The target was an ArnR1-like winged helix-turn-helix domain-containing protein from Metallosphaera, possibly a single domain of it. The site comprised its N-terminal tail and neighboring helical surfaces.

Target sequence: MKSRRTSIEIVADILEVVSSGSGSKSSVMKNANLSEGLAGKYLDILRSKGLIDYVEGSYKLTEKGRQMLANFREIRKLELRLNELLNSTISQLS

Starting antibody Fv: VH: QVQLKESGPGLVAPSQSLSITCTVSGFVLTTYNDNWIRQPPGKGLEWLGMIESDGSTTYNSALKSRLSITKDNSKSQVFLKMNSLQTDDTARYYCARVVSGLFFRGEFVYWGQGTLVTVSA VL: DIQMTQTTSSLSASLGDRVTISCRASHDIFGNLNWYQQKPDGTLKLLIYYANRLLSGVPSRFSGSGSGTDYSLTISNLEQEDVATYFCQQGYSSPVTFGGGTKLEIK

Folding the sequences together gives this model.
Amino acid sequence: MKSRRTSIEIVADILEVVSSGSGSKSSVMKNANLSEGLAGKYLDILRSKGLIDYVEGSYKLTEKGRQMLANFREIRKLELRLNELLNSTISQLS
Amino acid sequence: QVQLKESGPGLVAPSQSLSITCTVSGFVLTTYNDNWIRQPPGKGLEWLGMIESDGSTTYNSALKSRLSITKDNSKSQVFLKMNSLQTDDTARYYCARVVSGLFFRGEFVYWGQGTLVTVSA
Amino acid sequence: DIQMTQTTSSLSASLGDRVTISCRASHDIFGNLNWYQQKPDGTLKLLIYYANRLLSGVPSRFSGSGSGTDYSLTISNLEQEDVATYFCQQGYSSPVTFGGGTKLEIK
Repeated sequence: MKSRRTSIEIVADILEVVSSGSGSKSSVMKNANLSEGLAGKYLDILRSKGLIDYVEGSYKLTEKGRQMLANFREIRKLELRLNELLNSTISQLS
Repeated sequence: QVQLKESGPGLVAPSQSLSITCTVSGFVLTTYNDNWIRQPPGKGLEWLGMIESDGSTTYNSALKSRLSITKDNSKSQVFLKMNSLQTDDTARYYCARVVSGLFFRGEFVYWGQGTLVTVSA
Repeated sequence: DIQMTQTTSSLSASLGDRVTISCRASHDIFGNLNWYQQKPDGTLKLLIYYANRLLSGVPSRFSGSGSGTDYSLTISNLEQEDVATYFCQQGYSSPVTFGGGTKLEIK
């Protein structure tokens, strides 16, 4: 996709991978395209924030983690709607 | 209303360079990522690369050595240059826009009509 | 690269029919799947983003579904204006890649 992701984009990608049942560290590395060091850093942060839990060798979303993923998905919908409203409003001024 | 329109050379000889201009009207350019996509006759769509609002570029790695994407904000124009054309570069070339936001997901919300480029001796 | 496959290259149906177009990714794309309509004149328009989200202004007879590697676009109550080629596209991994398209005709 992009050659460089923001921290928020990386978090969203990890939450997507974990939500699909691919919650091992190696699966997160592969499917979210992260080095071992970077994957470890983000998984530790997400666990410390209560967004994921480590259970029997894999990460799973908590309720807080599921809600955050749902919010990321809704934010994109709202961004596209805002863009539409801005363009339609601006076109009335020109 | 947002509009994108490609303008290109039509016919180009092999080994020459392609230059296509995408002219954008009807909105603020700083909120979008601009992309180039092509479609060979009777075939599918191929993403070539993009330029972000800050001028950062990303290219399809298979074509990166031949591509350059630039822009001129004062003219509301985005440019594609492709070197060393061959006959299999014959395609309809499109510019397309992705809305900028918290993260990029590659939804091409706005498209130009496309311009046909034929590479033939 | 993630290969996108639309196994049906052309499809013929009657007005009012319910039509489903399939798309398969070579790798999990985690719902990052978009659908486009290309009219015969070459005009492209985004219909569905994020697998199942309808872009504002797109008729509600269009819907998307799927997850993982398997996705579909459904057109209910087919209308004459729906004559077009439909492309899926993954937005998960660079380079962005498209399916080969499914041409929809009425008759």

All structures and effects described here were computed, not measured. Binder residues are marked VH or VL and numbered sequentially along each chain; unmarked residues belong to the target.

## Design 1

Arginine was put in place of VL Ser56, which hydrogen-bonded to Glu84. This variant was predicted to bind far more loosely and was dropped. It could not be positioned reliably; the long side chain may have fitted poorly where serine sufficed.

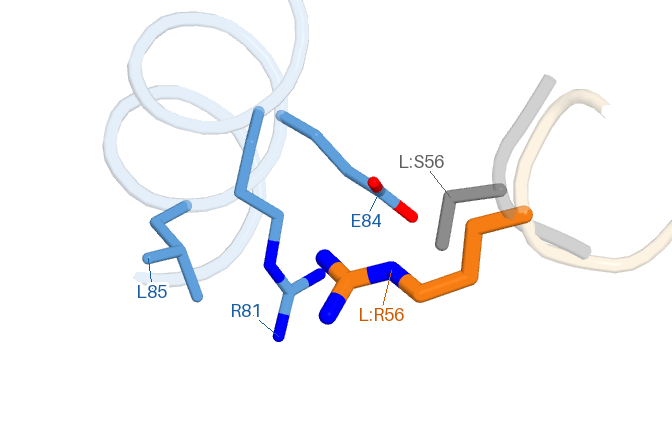
Arginine in place of VL Ser56, overlaid on the parent pose near Arg81, Glu84 and Leu85 (old side chain gray, new orange, target blue). Here and below, any dashes link polar atoms that lie close in one sampled model; the text goes by what most predictions agree on, which may be fewer bonds.

## Design 2

This design had alanine in place of VH Ser100, which grazed Arg76; tryptophan in place of VH Phe104, which lay against Lys2; and tyrosine in place of VL Phe30, which contacted Glu16, Val17, Ser20 and Asn31. The predicted outcome was an improvement, and this became the parent sequence.

The tryptophan covered Met1 as well as Lys2, and VH Glu52 gained a salt bridge to Lys2. The tyrosine kept its predecessor's contacts except Asn31. A better grip on the tail may have helped, although no change was isolated.

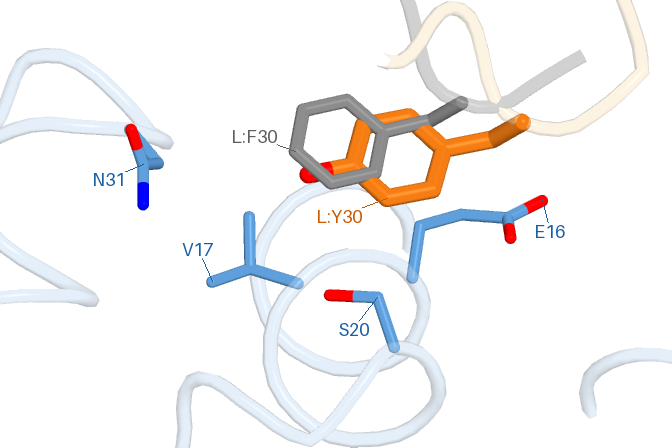
Tyrosine in place of VL Phe30, with Glu16, Val17, Ser20 and Asn31.

## Design 3

Phenylalanine was put in place of VH Tyr110, which hydrogen-bonded to Asn83 and Asn87. Applied to the parent sequence, this strongly disfavored predicted binding and was discarded. No dependable pose emerged. Only a hydroxyl had been removed, suggesting that its bonds to the two amides mattered.

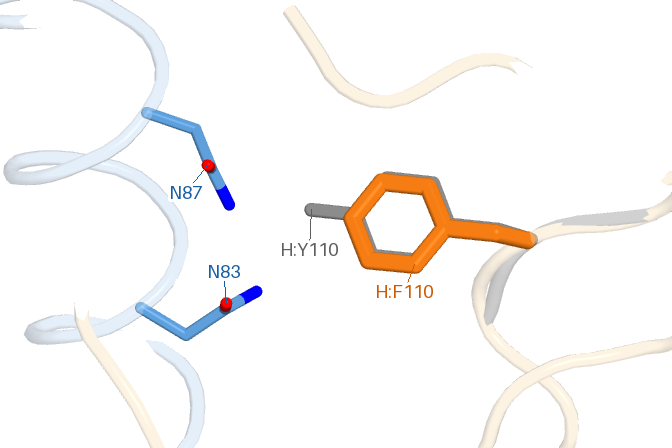
Phenylalanine in place of VH Tyr110, overlaid on the parent pose beside Asn83 and Asn87.

## Design 4

Arginine was put in place of VL Tyr92, which met Met1 through packing and a backbone hydrogen bond. In the predictions, the binder far outperformed the parent sequence and replaced it.

The arginine preserved both interactions, adding a salt bridge to Glu16 and a hydrogen bond to the Asn31 backbone. Its positive charge probably suited the acidic patch formed by Asp13 and Glu16.

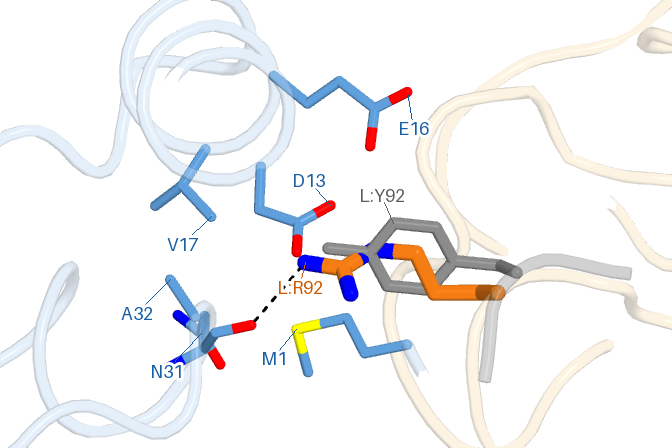
Arginine in place of VL Tyr92, with Met1, Asp13, Glu16 and Asn31.

## Design 5

This design had leucine in place of VH Val99, which rested on Leu80 and Asn83; phenylalanine in place of VL Tyr30, which contacted Glu16, Val17 and Ser20; and tyrosine in place of VL Arg92, which paired with Glu16. Their combined effect was to reduce modelled binding greatly, and none was kept. The pose was uncertain, but reversing the gain of design 4 plausibly contributed.

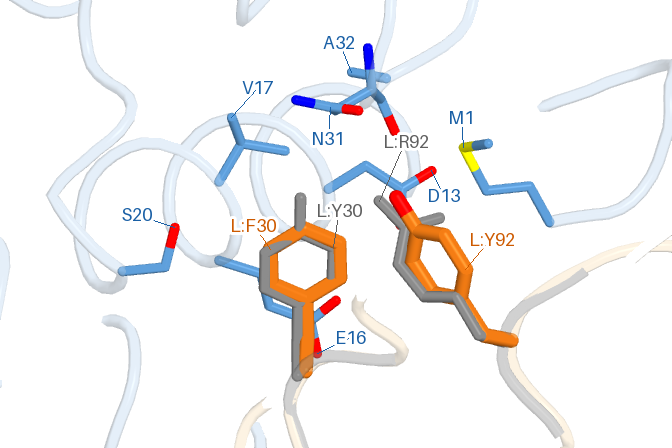
Phenylalanine in place of VL Tyr30 and tyrosine in place of VL Arg92, overlaid on the parent pose near Met1, Glu16, Val17 and Ser20.

## Design 6

Serine was put in place of VH Thr58, which had no consistent target contact. Expected affinity was essentially unchanged, and the parent sequence stood. Serine made no lasting contact either, so the missing methyl group probably mattered little.

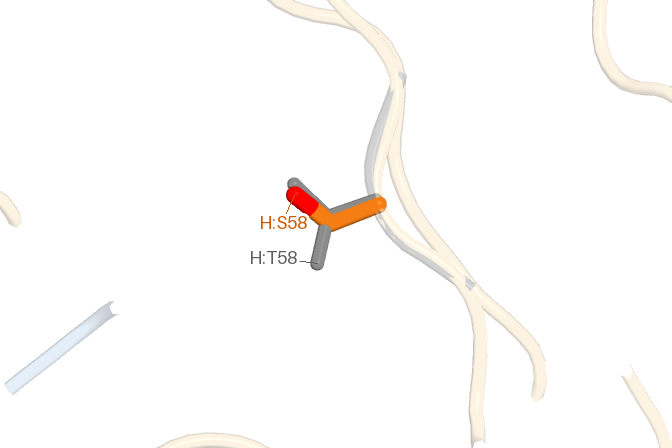
Serine in place of VH Thr58, with no target residue close enough to draw.

## Design 7

Arginine was put in place of VH Glu52, which paired with Lys2. Threonines went in place of VL Asp28, which brushed Ser20, and VL Ser56, which bonded to Glu84. Phenylalanine went in place of VL Tyr50, which lay against Arg73 and Arg76. The variant was predicted to bind more loosely and was set aside.

The phenylalanine retained its packing, but the bonds to Lys2 and Glu84 disappeared, and VH Trp104 left Lys2. Reversing the charge beside that lysine may have loosened the tail.

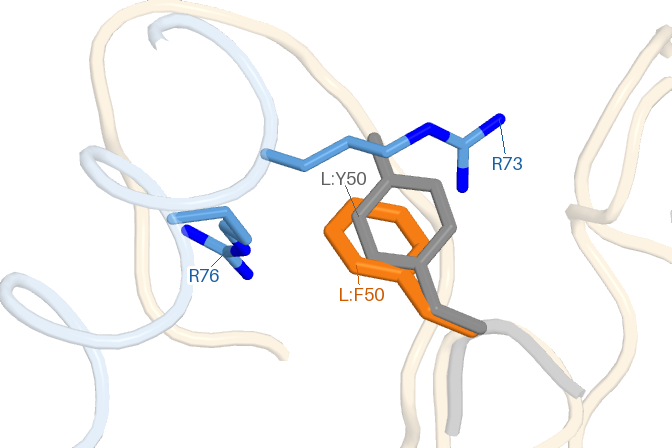
Phenylalanine in place of VL Tyr50, with Arg73 and Arg76.

## Design 8

This design had tyrosine in place of VH Asn33, aspartate in place of VL Asn52, methionine in place of VL Leu55, and tyrosine in place of VL Arg53. Only the arginine had made steady contact, packing against Arg73 and bonding to its backbone. The computed outcome was an improvement, and all four changes entered the parent sequence.

VH Tyr33 settled against Lys2, while VH Glu52 exchanged its salt bridge for hydrogen bonds to Ser3. VL Tyr53 lay along Arg73 and Lys77, VL Met55 skimmed Leu80, and VL Asp52 stayed clear. Aromatic rings can pack well against long basic side chains, which may explain this shared gain.

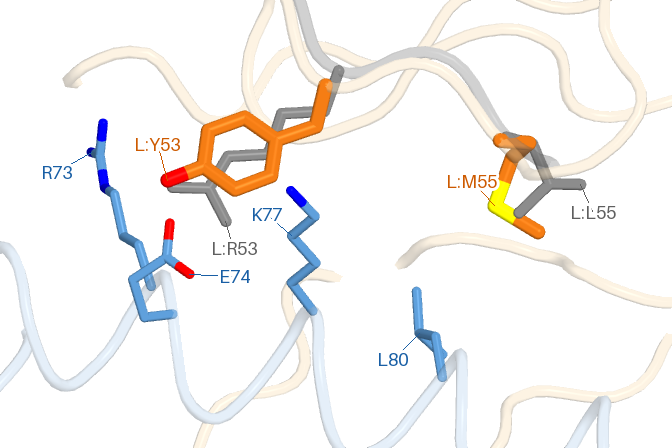
Tyrosine in place of VL Arg53 and methionine in place of VL Leu55, with Arg73, Glu74, Lys77 and Leu80.

## Design 9

Aspartate was put in place of VH Glu107, which paired with Arg76; arginine in place of VL Tyr53, which covered Arg73 and Lys77; and tyrosine in place of VL Arg92, by now paired with both Asp13 and Glu16. Together these strongly disfavored predicted binding and were rejected.

The aspartate kept its salt bridge. VL Arg53 bonded only to the Arg73 backbone, and VL Tyr92 contacted Met1 and Asn31 without engaging either acid. The lost charge pairs seemed a likely contributor.

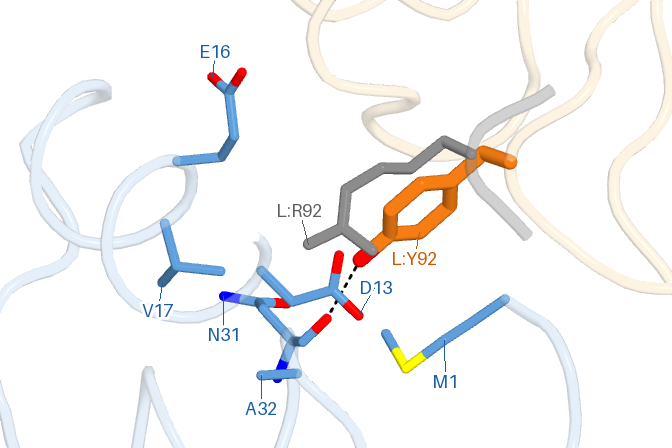
Tyrosine in place of VL Arg92, with Met1, Asp13, Glu16 and Asn31.

## Design 10

This design had asparagine in place of VH Tyr33, which touched Lys2; isoleucine in place of VH Leu102, whose backbone bonded to Glu79; tyrosine in place of VH Gly106, which grazed Met1; and aspartate in place of VL Asn32, which bonded to Glu16. It fell far short of the parent sequence in predicted binding and was dropped.

The isoleucine kept its bond, but the other new residues made no steady contact, and VH Val28 lost its hold on Asn87 and Ile90. Repulsion between VL Asp32 and Glu16 may have contributed.

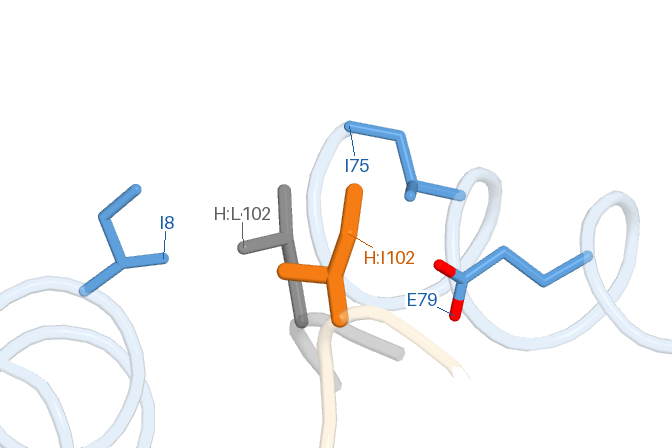
Isoleucine in place of VH Leu102, with Ile8, Ile75 and Glu79.

## Design 11

Alanines were put in place of VH Tyr32, which bonded to Asn83 and Asn87, and VH Val99, which contacted Arg76, Leu80 and Asn83. Histidine went in place of VH Gly106, at the edge of Met1. The effect was a large reduction in modelled binding, so the parent sequence remained.

The histidine reached Met1, but VH Ala32 lost contact, VH Ala99 retained only Asn83, and VH Tyr110 released that asparagine. The smaller side chains probably left this helix poorly supported.

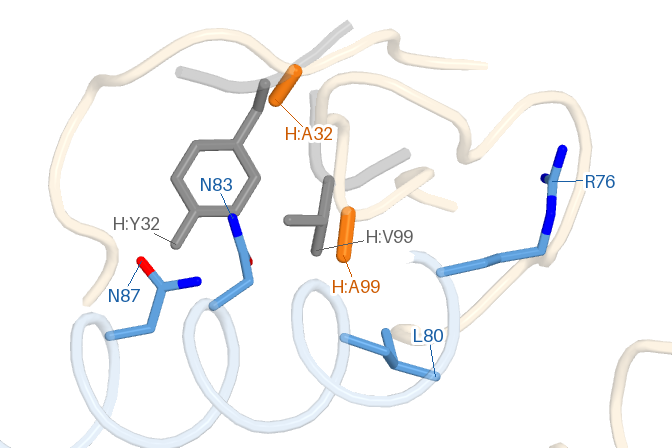
Alanines in place of VH Tyr32 and VH Val99, with Arg76, Leu80, Asn83 and Asn87.

## Design 12

This design had leucine in place of VH Trp104, which covered Met1, Lys2 and Arg76, and serine in place of VH Arg105, which paired with Asp13 and Glu16. It also had alanine in place of VL Tyr50 and phenylalanine in place of VL Tyr53, both packed against Arg73. Expected affinity was much lower, and the changes were discarded.

The leucine shifted toward Glu79 and Leu80, and the serine formed no salt bridge. The alanine retained some contact, and the phenylalanine packed as tyrosine had. Weaker holds on the tail and acidic patch were plausible causes.

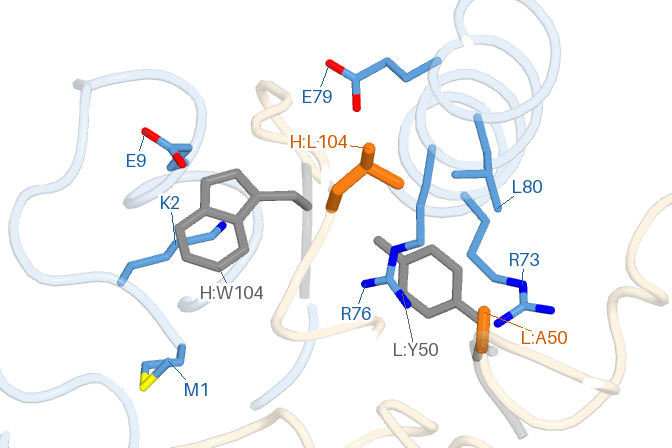
Leucine in place of VH Trp104 and alanine in place of VL Tyr50, with Met1, Lys2, Arg73, Arg76, Glu79 and Leu80.

## Design 13

Glutamines were put in place of VH Tyr33, against Lys2, and VH Leu102, bonded to Glu79. Alanine went in place of VH Val99, against Leu80 and Asn83, and leucine in place of VH Gly101, which brushed Glu9, Arg76 and Glu79. The variant was predicted to bind more loosely and was not retained.

VH Leu101 reached Glu79 and Leu80, and VH Gln102 added Ile8. However, VH Gln33 scarcely met Lys2, VH Ala99 lost Arg76 and Leu80, and VH Tyr32 released Asn83. These losses apparently outweighed the additions.

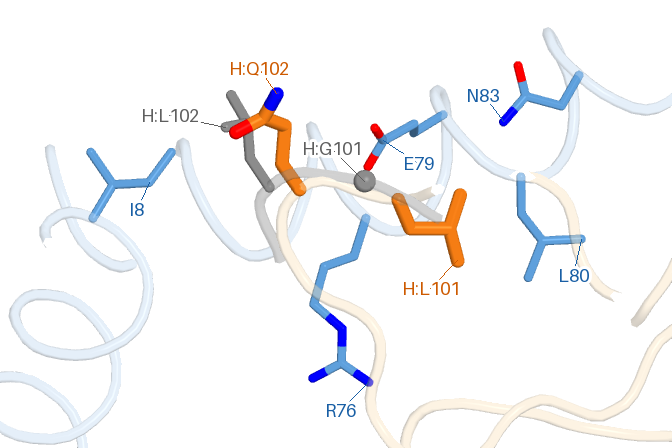
Leucine in place of VH Gly101 and glutamine in place of VH Leu102, with Ile8, Glu79 and Leu80.

## Design 14

This design had threonine in place of VH Tyr32, bonded to Asn83 and Asn87; leucine in place of the lightly contacting VH Gly101; isoleucine in place of VH Phe103, against Ile8, Phe72 and Ile75; and serine in place of VL Tyr49, against Lys77 and Leu80. The computed outcome was a steep decline, leaving the parent sequence unchanged.

The leucine met Glu79 and Leu82, and the isoleucine kept Phe72 but left Ile8 and Ile75. The threonine and serine largely lost contact, probably being too short to substitute for tyrosine.

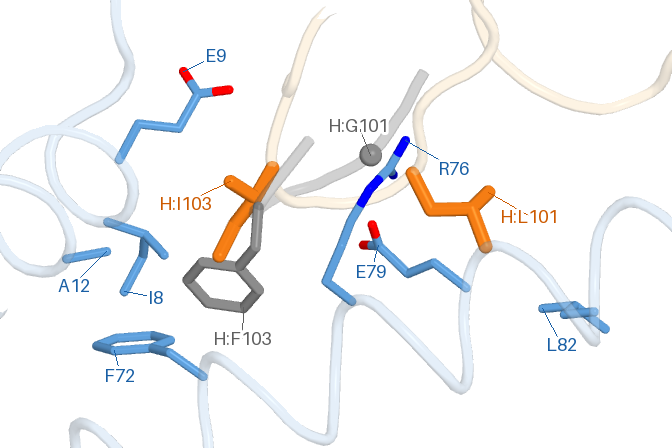
Leucine in place of VH Gly101 and isoleucine in place of VH Phe103, with Ile8, Glu9, Phe72, Glu79 and Leu82.

## Design 15

Serine was put in place of VH Ala100, which grazed Arg76; glutamate in place of VL Tyr30, against Glu16, Val17 and Ser20; and tyrosine in place of VL Arg92, paired with Asp13 and Glu16. The combination strongly disfavored predicted binding and was dropped.

The serine behaved like alanine, the glutamate contacted Ser19 and Ser20, and the tyrosine lay on Glu16 and Val17. VH Arg105 also lost Glu16. Removing positive charge while adding negative charge probably suited this patch poorly.

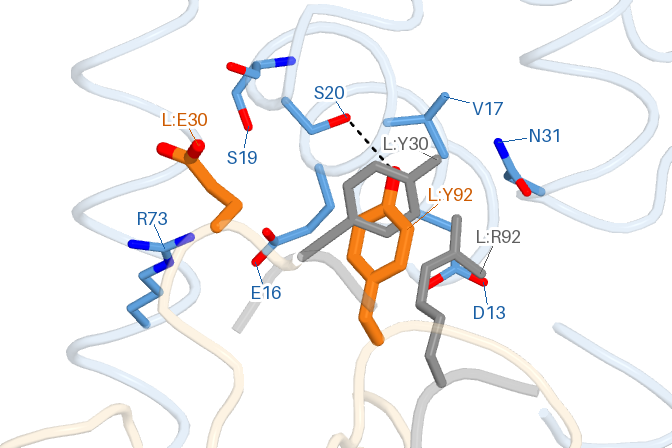
Glutamate in place of VL Tyr30 and tyrosine in place of VL Arg92, with Asp13, Glu16, Val17, Ser19 and Ser20.

## What the predictions favored

Design 8, carrying forward the changes of designs 2 and 4, was the best overall. It had a confidently modelled interface and was predicted to bind far better than the starting Fv.

Final sequence: VH: QVQLKESGPGLVAPSQSLSITCTVSGFVLTTYYDNWIRQPPGKGLEWLGMIESDGSTTYNSALKSRLSITKDNSKSQVFLKMNSLQTDDTARYYCARVVAGLFWRGEFVYWGQGTLVTVSA VL: DIQMTQTTSSLSASLGDRVTISCRASHDIYGNLNWYQQKPDGTLKLLIYYADYLMSGVPSRFSGSGSGTDYSLTISNLEQEDVATYFCQQGRSSPVTFGGGTKLEIK

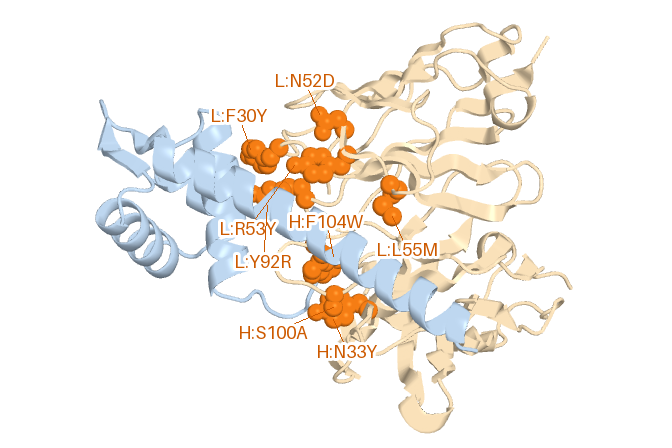
The final complex, with the target pale blue, the binder pale orange and side chains differing from the start as orange spheres.

The predictions favored positive charge facing Asp13 and Glu16, supplied by VL Arg92 and VH Arg105, and tyrosine hydroxyls facing Asn83 and Asn87, supplied by VH Tyr110 and VH Tyr32. Single changes supported VL Arg92, VH Tyr110 and the small VL Ser56 beside Glu84.

Combined changes gave weaker support for aromatics against the tail (VH Tyr33, VH Trp104), the Ile8, Phe72 and Ile75 patch (VH Phe103), and the basic helix face (VL Tyr49, VL Tyr53), with VH Val99 against Leu80. The predictions argued against acids near Glu16, arginine at VH position 52 or VL position 56, and shortening the aromatic side chains that carried the interface.